# Mutating a nanobody against ferrous iron transport protein A

The target was ferrous iron transport protein A from Dubosiella newyorkensis.

Target sequence: MPLSFCKVDVVYPIEKITGKDSMRTHLRNLGIVEGESIVIKNAIQKNLIVEIKGIRIALDATLAQRIMVGKEIQ

Starting nanobody, numbered sequentially along the chain: QLQLVESGGGLVQAGGSLRLSCTASGSTDSMGWFRQGPGKEREFVAYINLSVGSTYYADSVKGRFTISRDNAKNTLYLQMNSLKSEDTAVYYCAASQGGGLLRHVWGKGTRVTVSS

Computed backbone of the complex, before any changes:
Amino acid sequence: MPLSFCKVDVVYPIEKITGKDSMRTHLRNLGIVEGESIVIKNAIQKNLIVEIKGIRIALDATLAQRIMVGKEIQ
Amino acid sequence: QLQLVESGGGLVQAGGSLRLSCTASGSTDSMGWFRQGPGKEREFVAYINLSVGSTYYADSVKGRFTISRDNAKNTLYLQMNSLKSEDTAVYYCAASQGGGLLRHVWGKGTRVTVSS
């Protein structure tokens, strides 16, 4: 499921980062990798605010569209 | 107001094929297909990023379903091959508008019934 369709304040596992370009590498440098947990906190203008390992990161639509998650973690 | 209209649902025998269409009334950044089977929660089926052209599929449909887009017609397609009874569901087209990453537009759905 694309990250942009996820519920706010719900924990999801990252299943796949799509694409093989510099944006994939950029996401990995931010700690956004397959197997990690991600939480959406807010959307401000064209940015999605996510939390990973207790750190909040702003993602634009282009980066956010690269992140596919699995079923929510209860 | 962005509106999505699905079509192409129907009754099909197991092993058969069906193509769903979803026409959008305006521009979208990404589109996808979701489905809801009887007594089940809505689940993800397929997604396309319109800027990059990348696609992603749920494991249950990989190799059988193909998502595609006709940009000239603002129309999203889902080609469903090798249909199984577990594919029986109402299929929903969904789209995100820019800026509104948490705001999604949903179609009313089109019913697909796969008989054994």

All structures and effects on binding were predicted by computer rather than measured.

Trial 1. H104L, in the nanobody's third binding loop (CDR3), was disfavored by the calculation. The histidine had rested against target S4 and F5 and hydrogen-bonded to the S4 backbone. Leucine's side chain cannot make that bond, although the mutant could not be placed reliably enough to establish the cause.

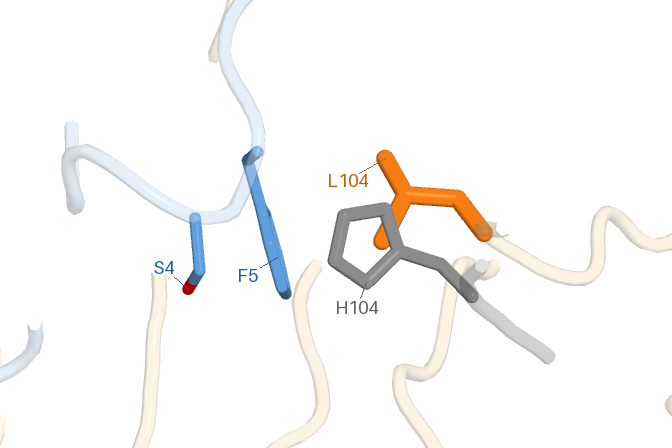
H104L beside target S4 and F5, with the old side chain in gray, the new one in orange and target residues in blue. Only one of the repeated predictions is pictured each time, with dashes for its possible hydrogen bonds; a bond that most other predictions lack is treated as absent in the text.

Trial 2. D29N, in CDR1, was expected to make little difference and was not kept. Aspartate and asparagine both only grazed target Q65, suggesting that the charge mattered little at this edge of the interface.

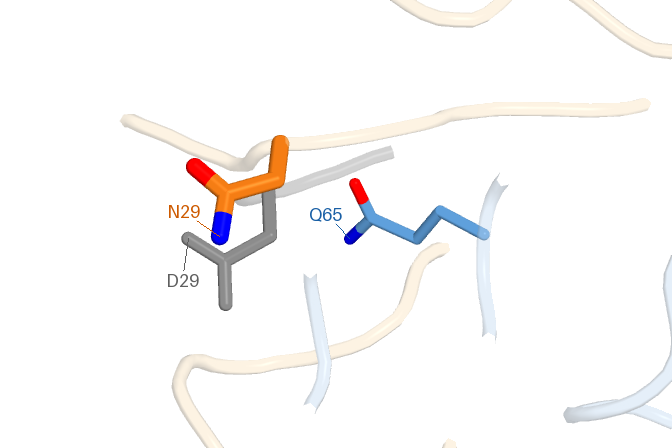
D29N near target Q65.

Trial 3. Y47L, at the start of CDR2, was expected to hurt. The tyrosine had lain against target P2 and M68, while the mutant had no dependable predicted placement. A broad aromatic ring may cover these nonpolar residues better than a smaller, branched side chain.

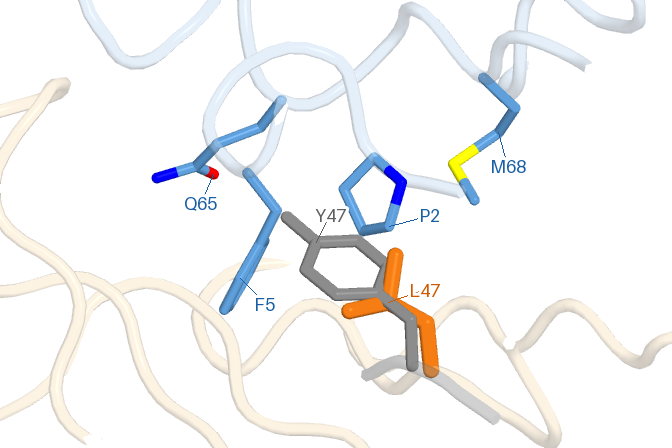
Y47L with target P2, F5, Q65 and M68.

Trial 4. The calculation disfavored Y56R, on the far flank of CDR2. Tyrosine had hydrogen-bonded to target E15 and packed against K16 and M68. Arginine removed the ring and may have brought positive charge too near target K16, but its modelled position was uncertain.

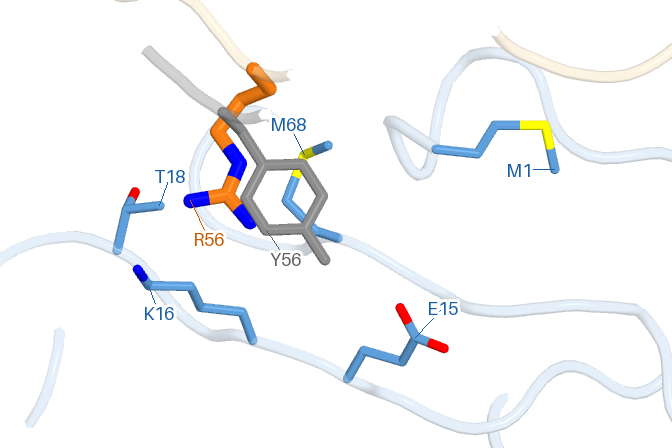
Y56R among target M1, E15, K16, T18 and M68.

Trial 5. Y47H/V52Y/H104F was expected to hurt. It replaced the tyrosine against target P2 and M68, enlarged a valine at the fringe of target R66, and removed the histidine that bonded to the target S4 backbone. No trustworthy complex emerged, and no single mutation could be blamed.

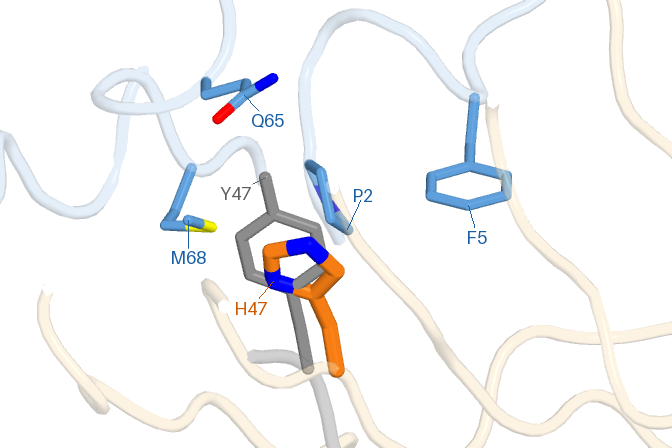
Y47H with target P2, F5, Q65 and M68.

Trial 6. L101I, in CDR3, was neither favored nor disfavored. Leucine had packed against target L48 and A61, whereas isoleucine only brushed S4, Q45 and K46. Binder F34 also lost contact with target M1. These contacts were apparently dispensable, but with nothing gained, leucine stayed.

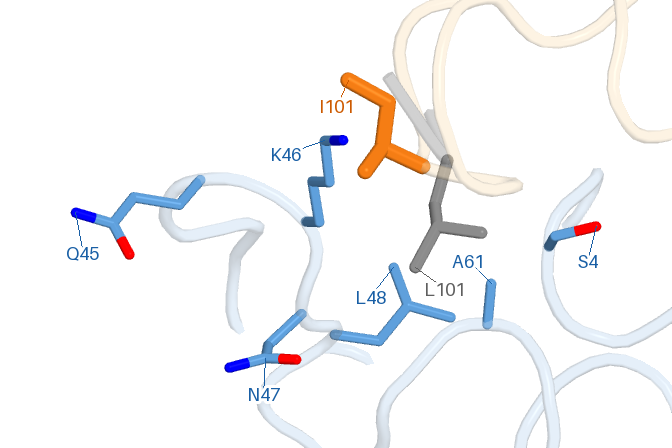
L101I with target S4, Q45, K46, N47, L48 and A61.

Trial 7. The calculation was indifferent to G99E, also in CDR3. Glycine had scarcely reached target K46, and glutamate only skimmed Q45 and K46, forming no salt bridge despite the nearby lysine. The starting nanobody remained the best design so far.

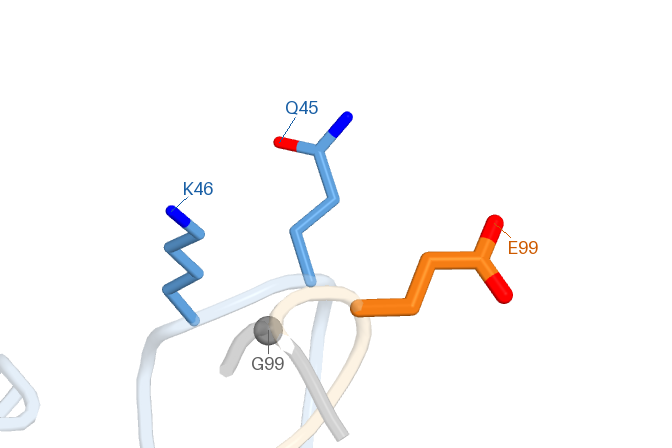
G99E near target Q45 and K46.

Trial 8. S30E/L102I/H104P was favored by the calculation and became the best design so far. In CDR1, serine had hardly reached target Q65, while the longer glutamate packed against it and hydrogen-bonded to target S4. Binder P104 gave up the histidine's backbone bond but stayed against target F5, which binder S96 now also touched. There were further losses: I102 did not hold the leucine's contacts with target I40, A43 and L48, binder L101 left target L48, and binder W106 left target F5. The glutamate's reach or a loop stiffened by proline may have outweighed these, but the trial did not separate their effects.

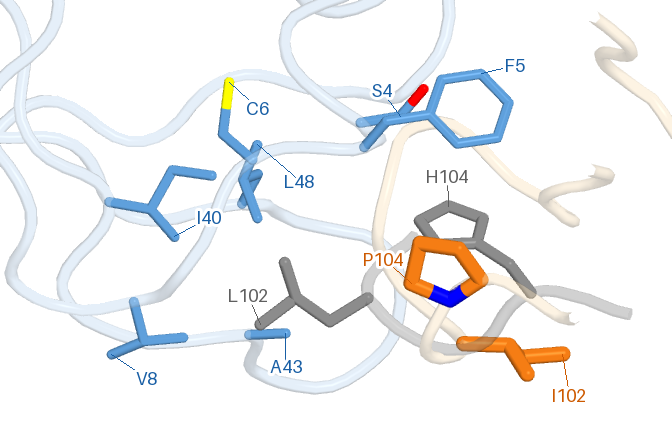
L102I and H104P with target S4, F5, I40, A43 and L48.

Trial 9. S96W/G99L/L101F was expected to hurt relative to this new design. All three larger side chains found the target: W96 lay against S4 as well as the serine's partner F5, L99 against K46, and F101 against S4, A43 and L48. The last two positions had previously made only glancing contact. The added packing did not explain the result, though so much bulk may have strained CDR3.

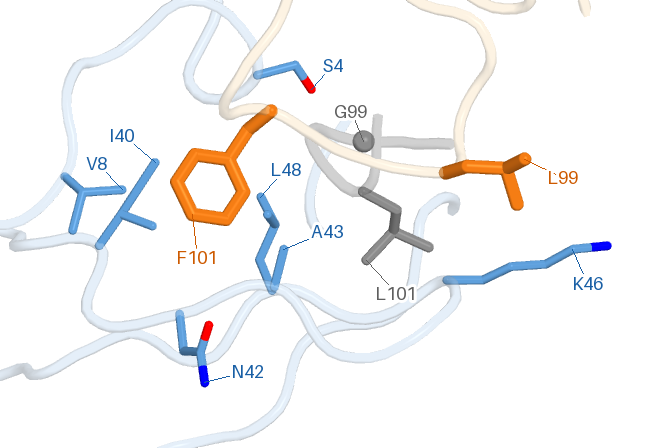
L101F and G99L near target S4, A43, K46 and L48, with the old binder overlaid on the new pose.

Trial 10. The calculation strongly disfavored E30Y/Y47D/L101T. Binder E30 had engaged target S4 and Q65, and binder Y47 had covered target P2, F5 and M68, while L101 only grazed target A43. The mutant could not be placed with confidence. Setting a charged aspartate against a nonpolar patch was plausibly costly, but the other mutations may have contributed.

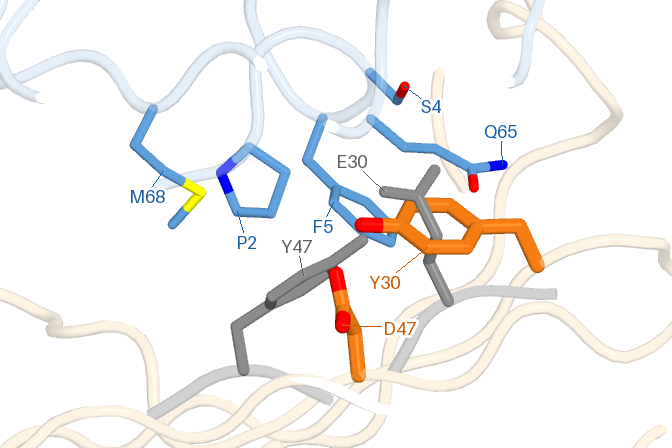
E30Y and Y47D with target P2, S4, F5, Q65 and M68.

Trial 11. R103N, in CDR3, was expected to hurt, so arginine was retained. Neither residue touched the target consistently at this stage, and the contacts offered no explanation.

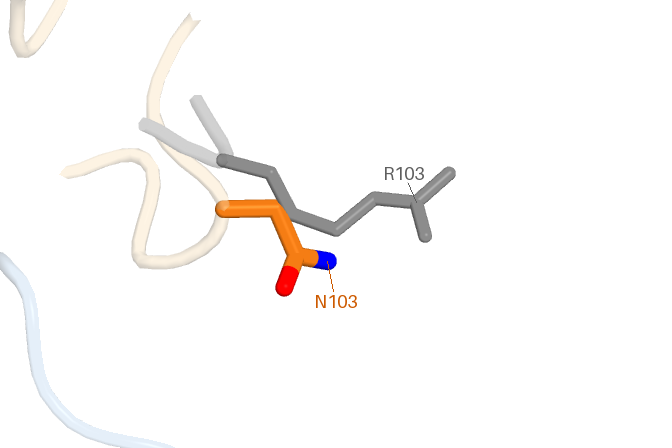
R103N, with no target residue close enough to be drawn.

Trial 12. A94M, at the base of CDR3, was disfavored. Both side chains met target F5, but with methionine, binder P104 lost F5 and binder F44 lost target P2, although binder L101 regained target L48. The small alanine probably left room for its neighbors to close around this part of the target.

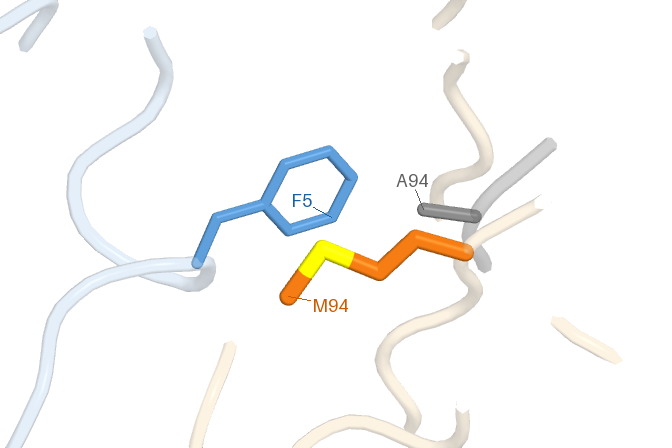
A94M beside target F5.

Trial 13. L101Y was expected neither to help nor to hurt, and was set aside. Like leucine, tyrosine made only marginal contact with target A43, so the ring seemed to be accommodated without adding anything useful.

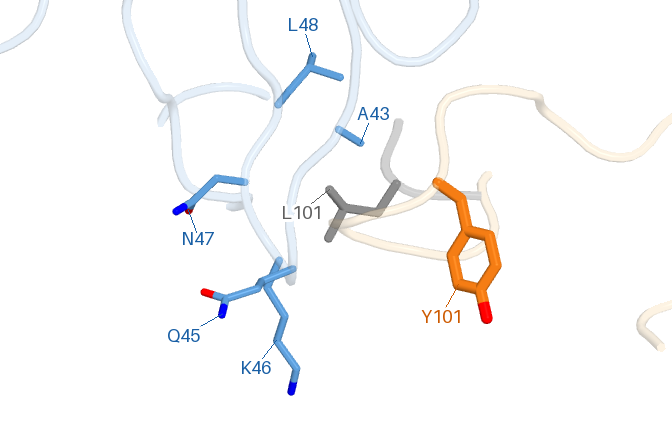
L101Y near target A43, Q45, K46, N47 and L48.

Trial 14. V52D, in CDR2, was expected to help and was carried forward. Valine had no lasting contact with the target, whereas aspartate formed a salt bridge with target R66. Pairing with this positive charge likely explained the gain, which came even though binder E41 now lay near the like-charged target E72.

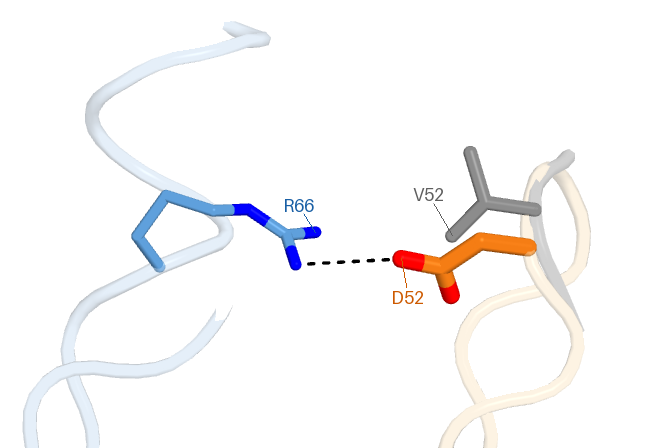
V52D beside target R66.

Trial 15. The calculation favored S96I, in CDR3, and it joined the best design so far. Serine had touched target F5, while isoleucine packed against both S4 and F5. Elsewhere, binder E30 gained contact with target F5, binder E41 formed a salt bridge with target K7, and binder I102 reached target K46. A medium-sized hydrophobic side chain appeared to suit the phenylalanine ring and may have settled the surrounding interface.

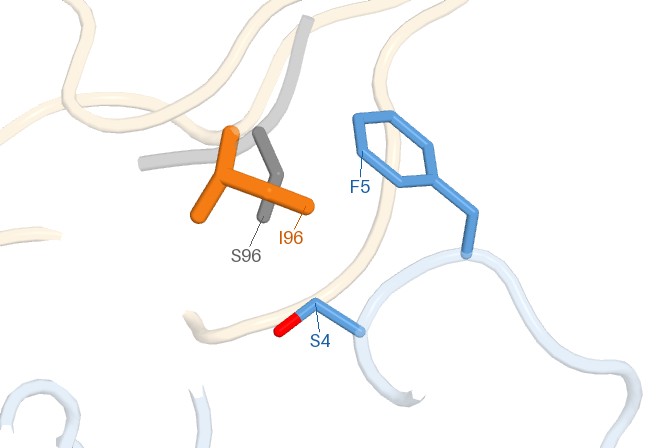
S96I beside target S4 and F5.

Trial 16. D29N/E30D/Y56E was disfavored by the calculation. Binder E56 kept the tyrosine's contact with target M68 and added a salt bridge to target K16, while N29 stayed peripheral. Binder D30 still touched target F5 but lost the hydrogen bond to S4 and the packing against Q65. Shortening this side chain, or losing the ring at position 56, may have cost more than the new salt bridge returned.

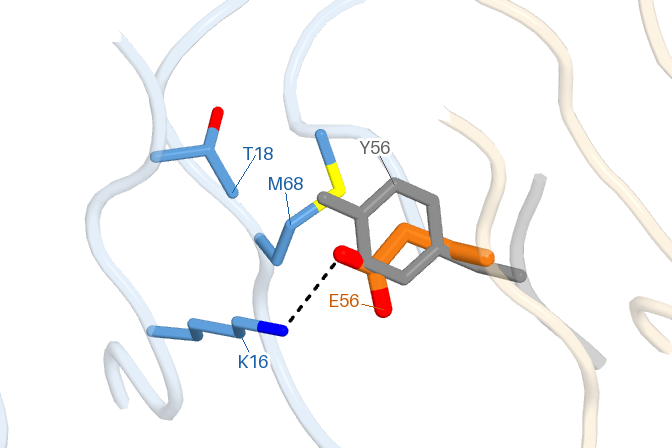
Y56E with target K16, T18 and M68.

Trial 17. E30T/I102V/R103Y was expected to hurt considerably. In the best design so far, binder R103 now hydrogen-bonded to the backbone of target S4 and C6 and leaned on A43. Tyrosine merely brushed A43. Binder T30 lost the glutamate's hold on target S4 and F5 and hardly reached Q65. Binder V102 kept the isoleucine's contacts with target K46, N47, L48 and A61, but not D60, and binder L101 left target A43. A new backbone hydrogen bond from binder G99 to target K46 and the return of binder W106 to target F5 evidently did not compensate.

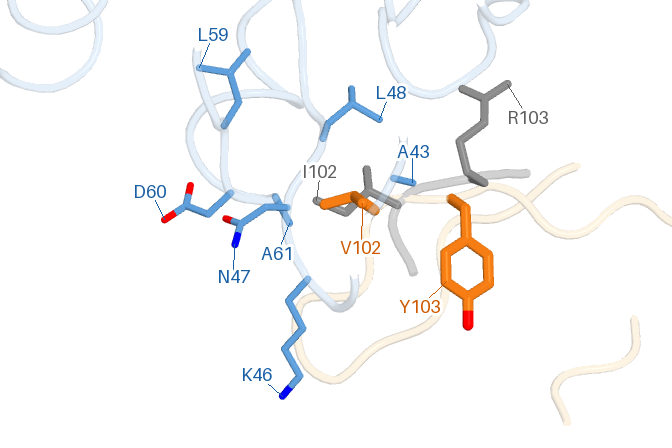
I102V and R103Y with target A43, K46, N47, L48, D60 and A61.

Trial 18. S51L/I96Q/I102V was strongly disfavored. Binder position 51 remained at the margin of target Q65. Binder Q96 stayed against target F5 and traded packing on S4 for a hydrogen bond to its backbone. V102, however, lost all steady contact with the target, and the unmutated R103 lost its hold on target S4, C6 and A43. Binder Y56 and L101 regained target K16 and L48, respectively, but the pattern suggested a loosened CDR3. Valine had kept most of its contacts in trial 17, so its behavior seemed to depend on the accompanying mutations.

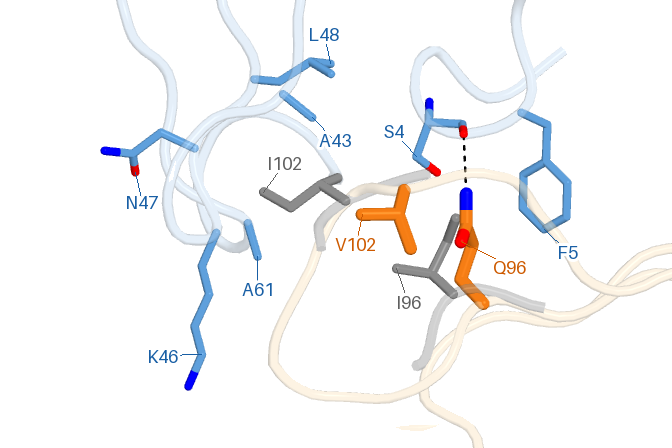
I102V and I96Q with target S4, F5, K46, N47, L48 and A61.

Trial 19. N49S, in CDR2, was expected to hurt. Both residues hydrogen-bonded to target Q65, so the contacts did not account for the difference. The longer asparagine may have made the bond with better geometry.

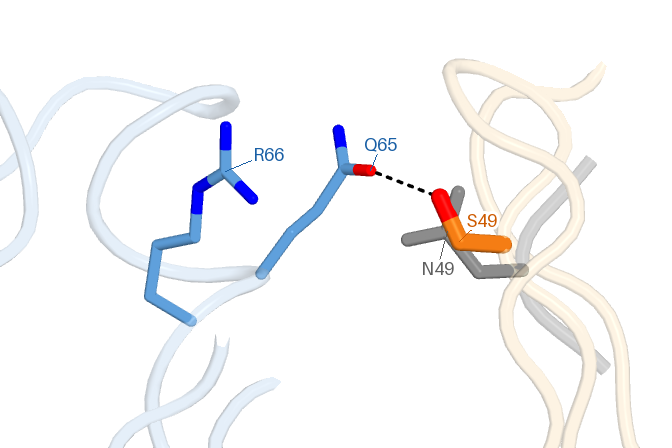
N49S near target Q65 and R66.

The best design overall was that of trial 15, carrying S30E/V52D/S96I/L102I/H104P. The calculation strongly favored it over the starting nanobody, and its interface was predicted with confidence.

Final sequence: QLQLVESGGGLVQAGGSLRLSCTASGSTDEMGWFRQGPGKEREFVAYINLSDGSTYYADSVKGRFTISRDNAKNTLYLQMNSLKSEDTAVYYCAAIQGGGLIRPVWGKGTRVTVSS

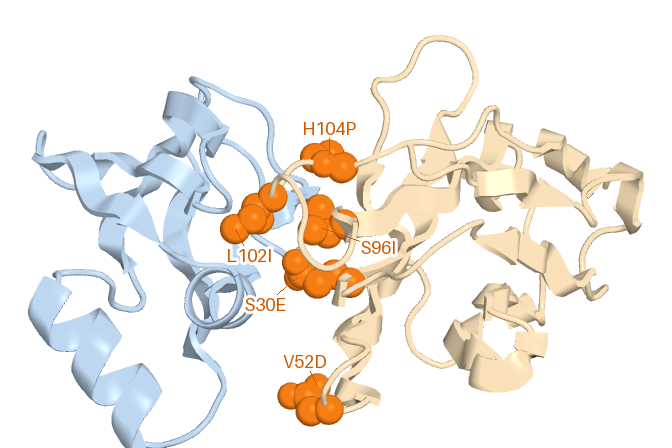
The final complex, with the target in pale blue, the binder in pale orange and side chains that differ from the start as orange spheres.

Against this target, the predictions favored a binder that enclosed the N-terminal residues, especially F5, with well-fitted, mostly nonpolar side chains. Binder F34, F44 and Y47 supplied aromatic rings against the patch formed by target M1, P2, F5 and M68. A small A94, a medium-sized I96 and P104 completed the binder's enclosure of F5. Binder Y56 also covered target M68, and binder I102 occupied a second patch around target L48 and A61.

Around this packing, the favored binder had polar groups of suitable reach and charge: E30 for target S4 and Q65, N49 for target Q65, D52 for target R66, and R103 for the target backbone at S4 and C6. Among the adopted mutations, only V52D and S96I were tested alone. Binder positions 29, 99 and 101 tolerated the single mutations tried, without benefit. The predictions argued against replacing the binder's Y47, N49, Y56 or R103 and against a bulky residue at position 94. Less directly, they discouraged shortening E30 or I102 and crowding CDR3 with large side chains. An added contact or salt bridge was no assurance of a better design, particularly when established interactions were lost along with it.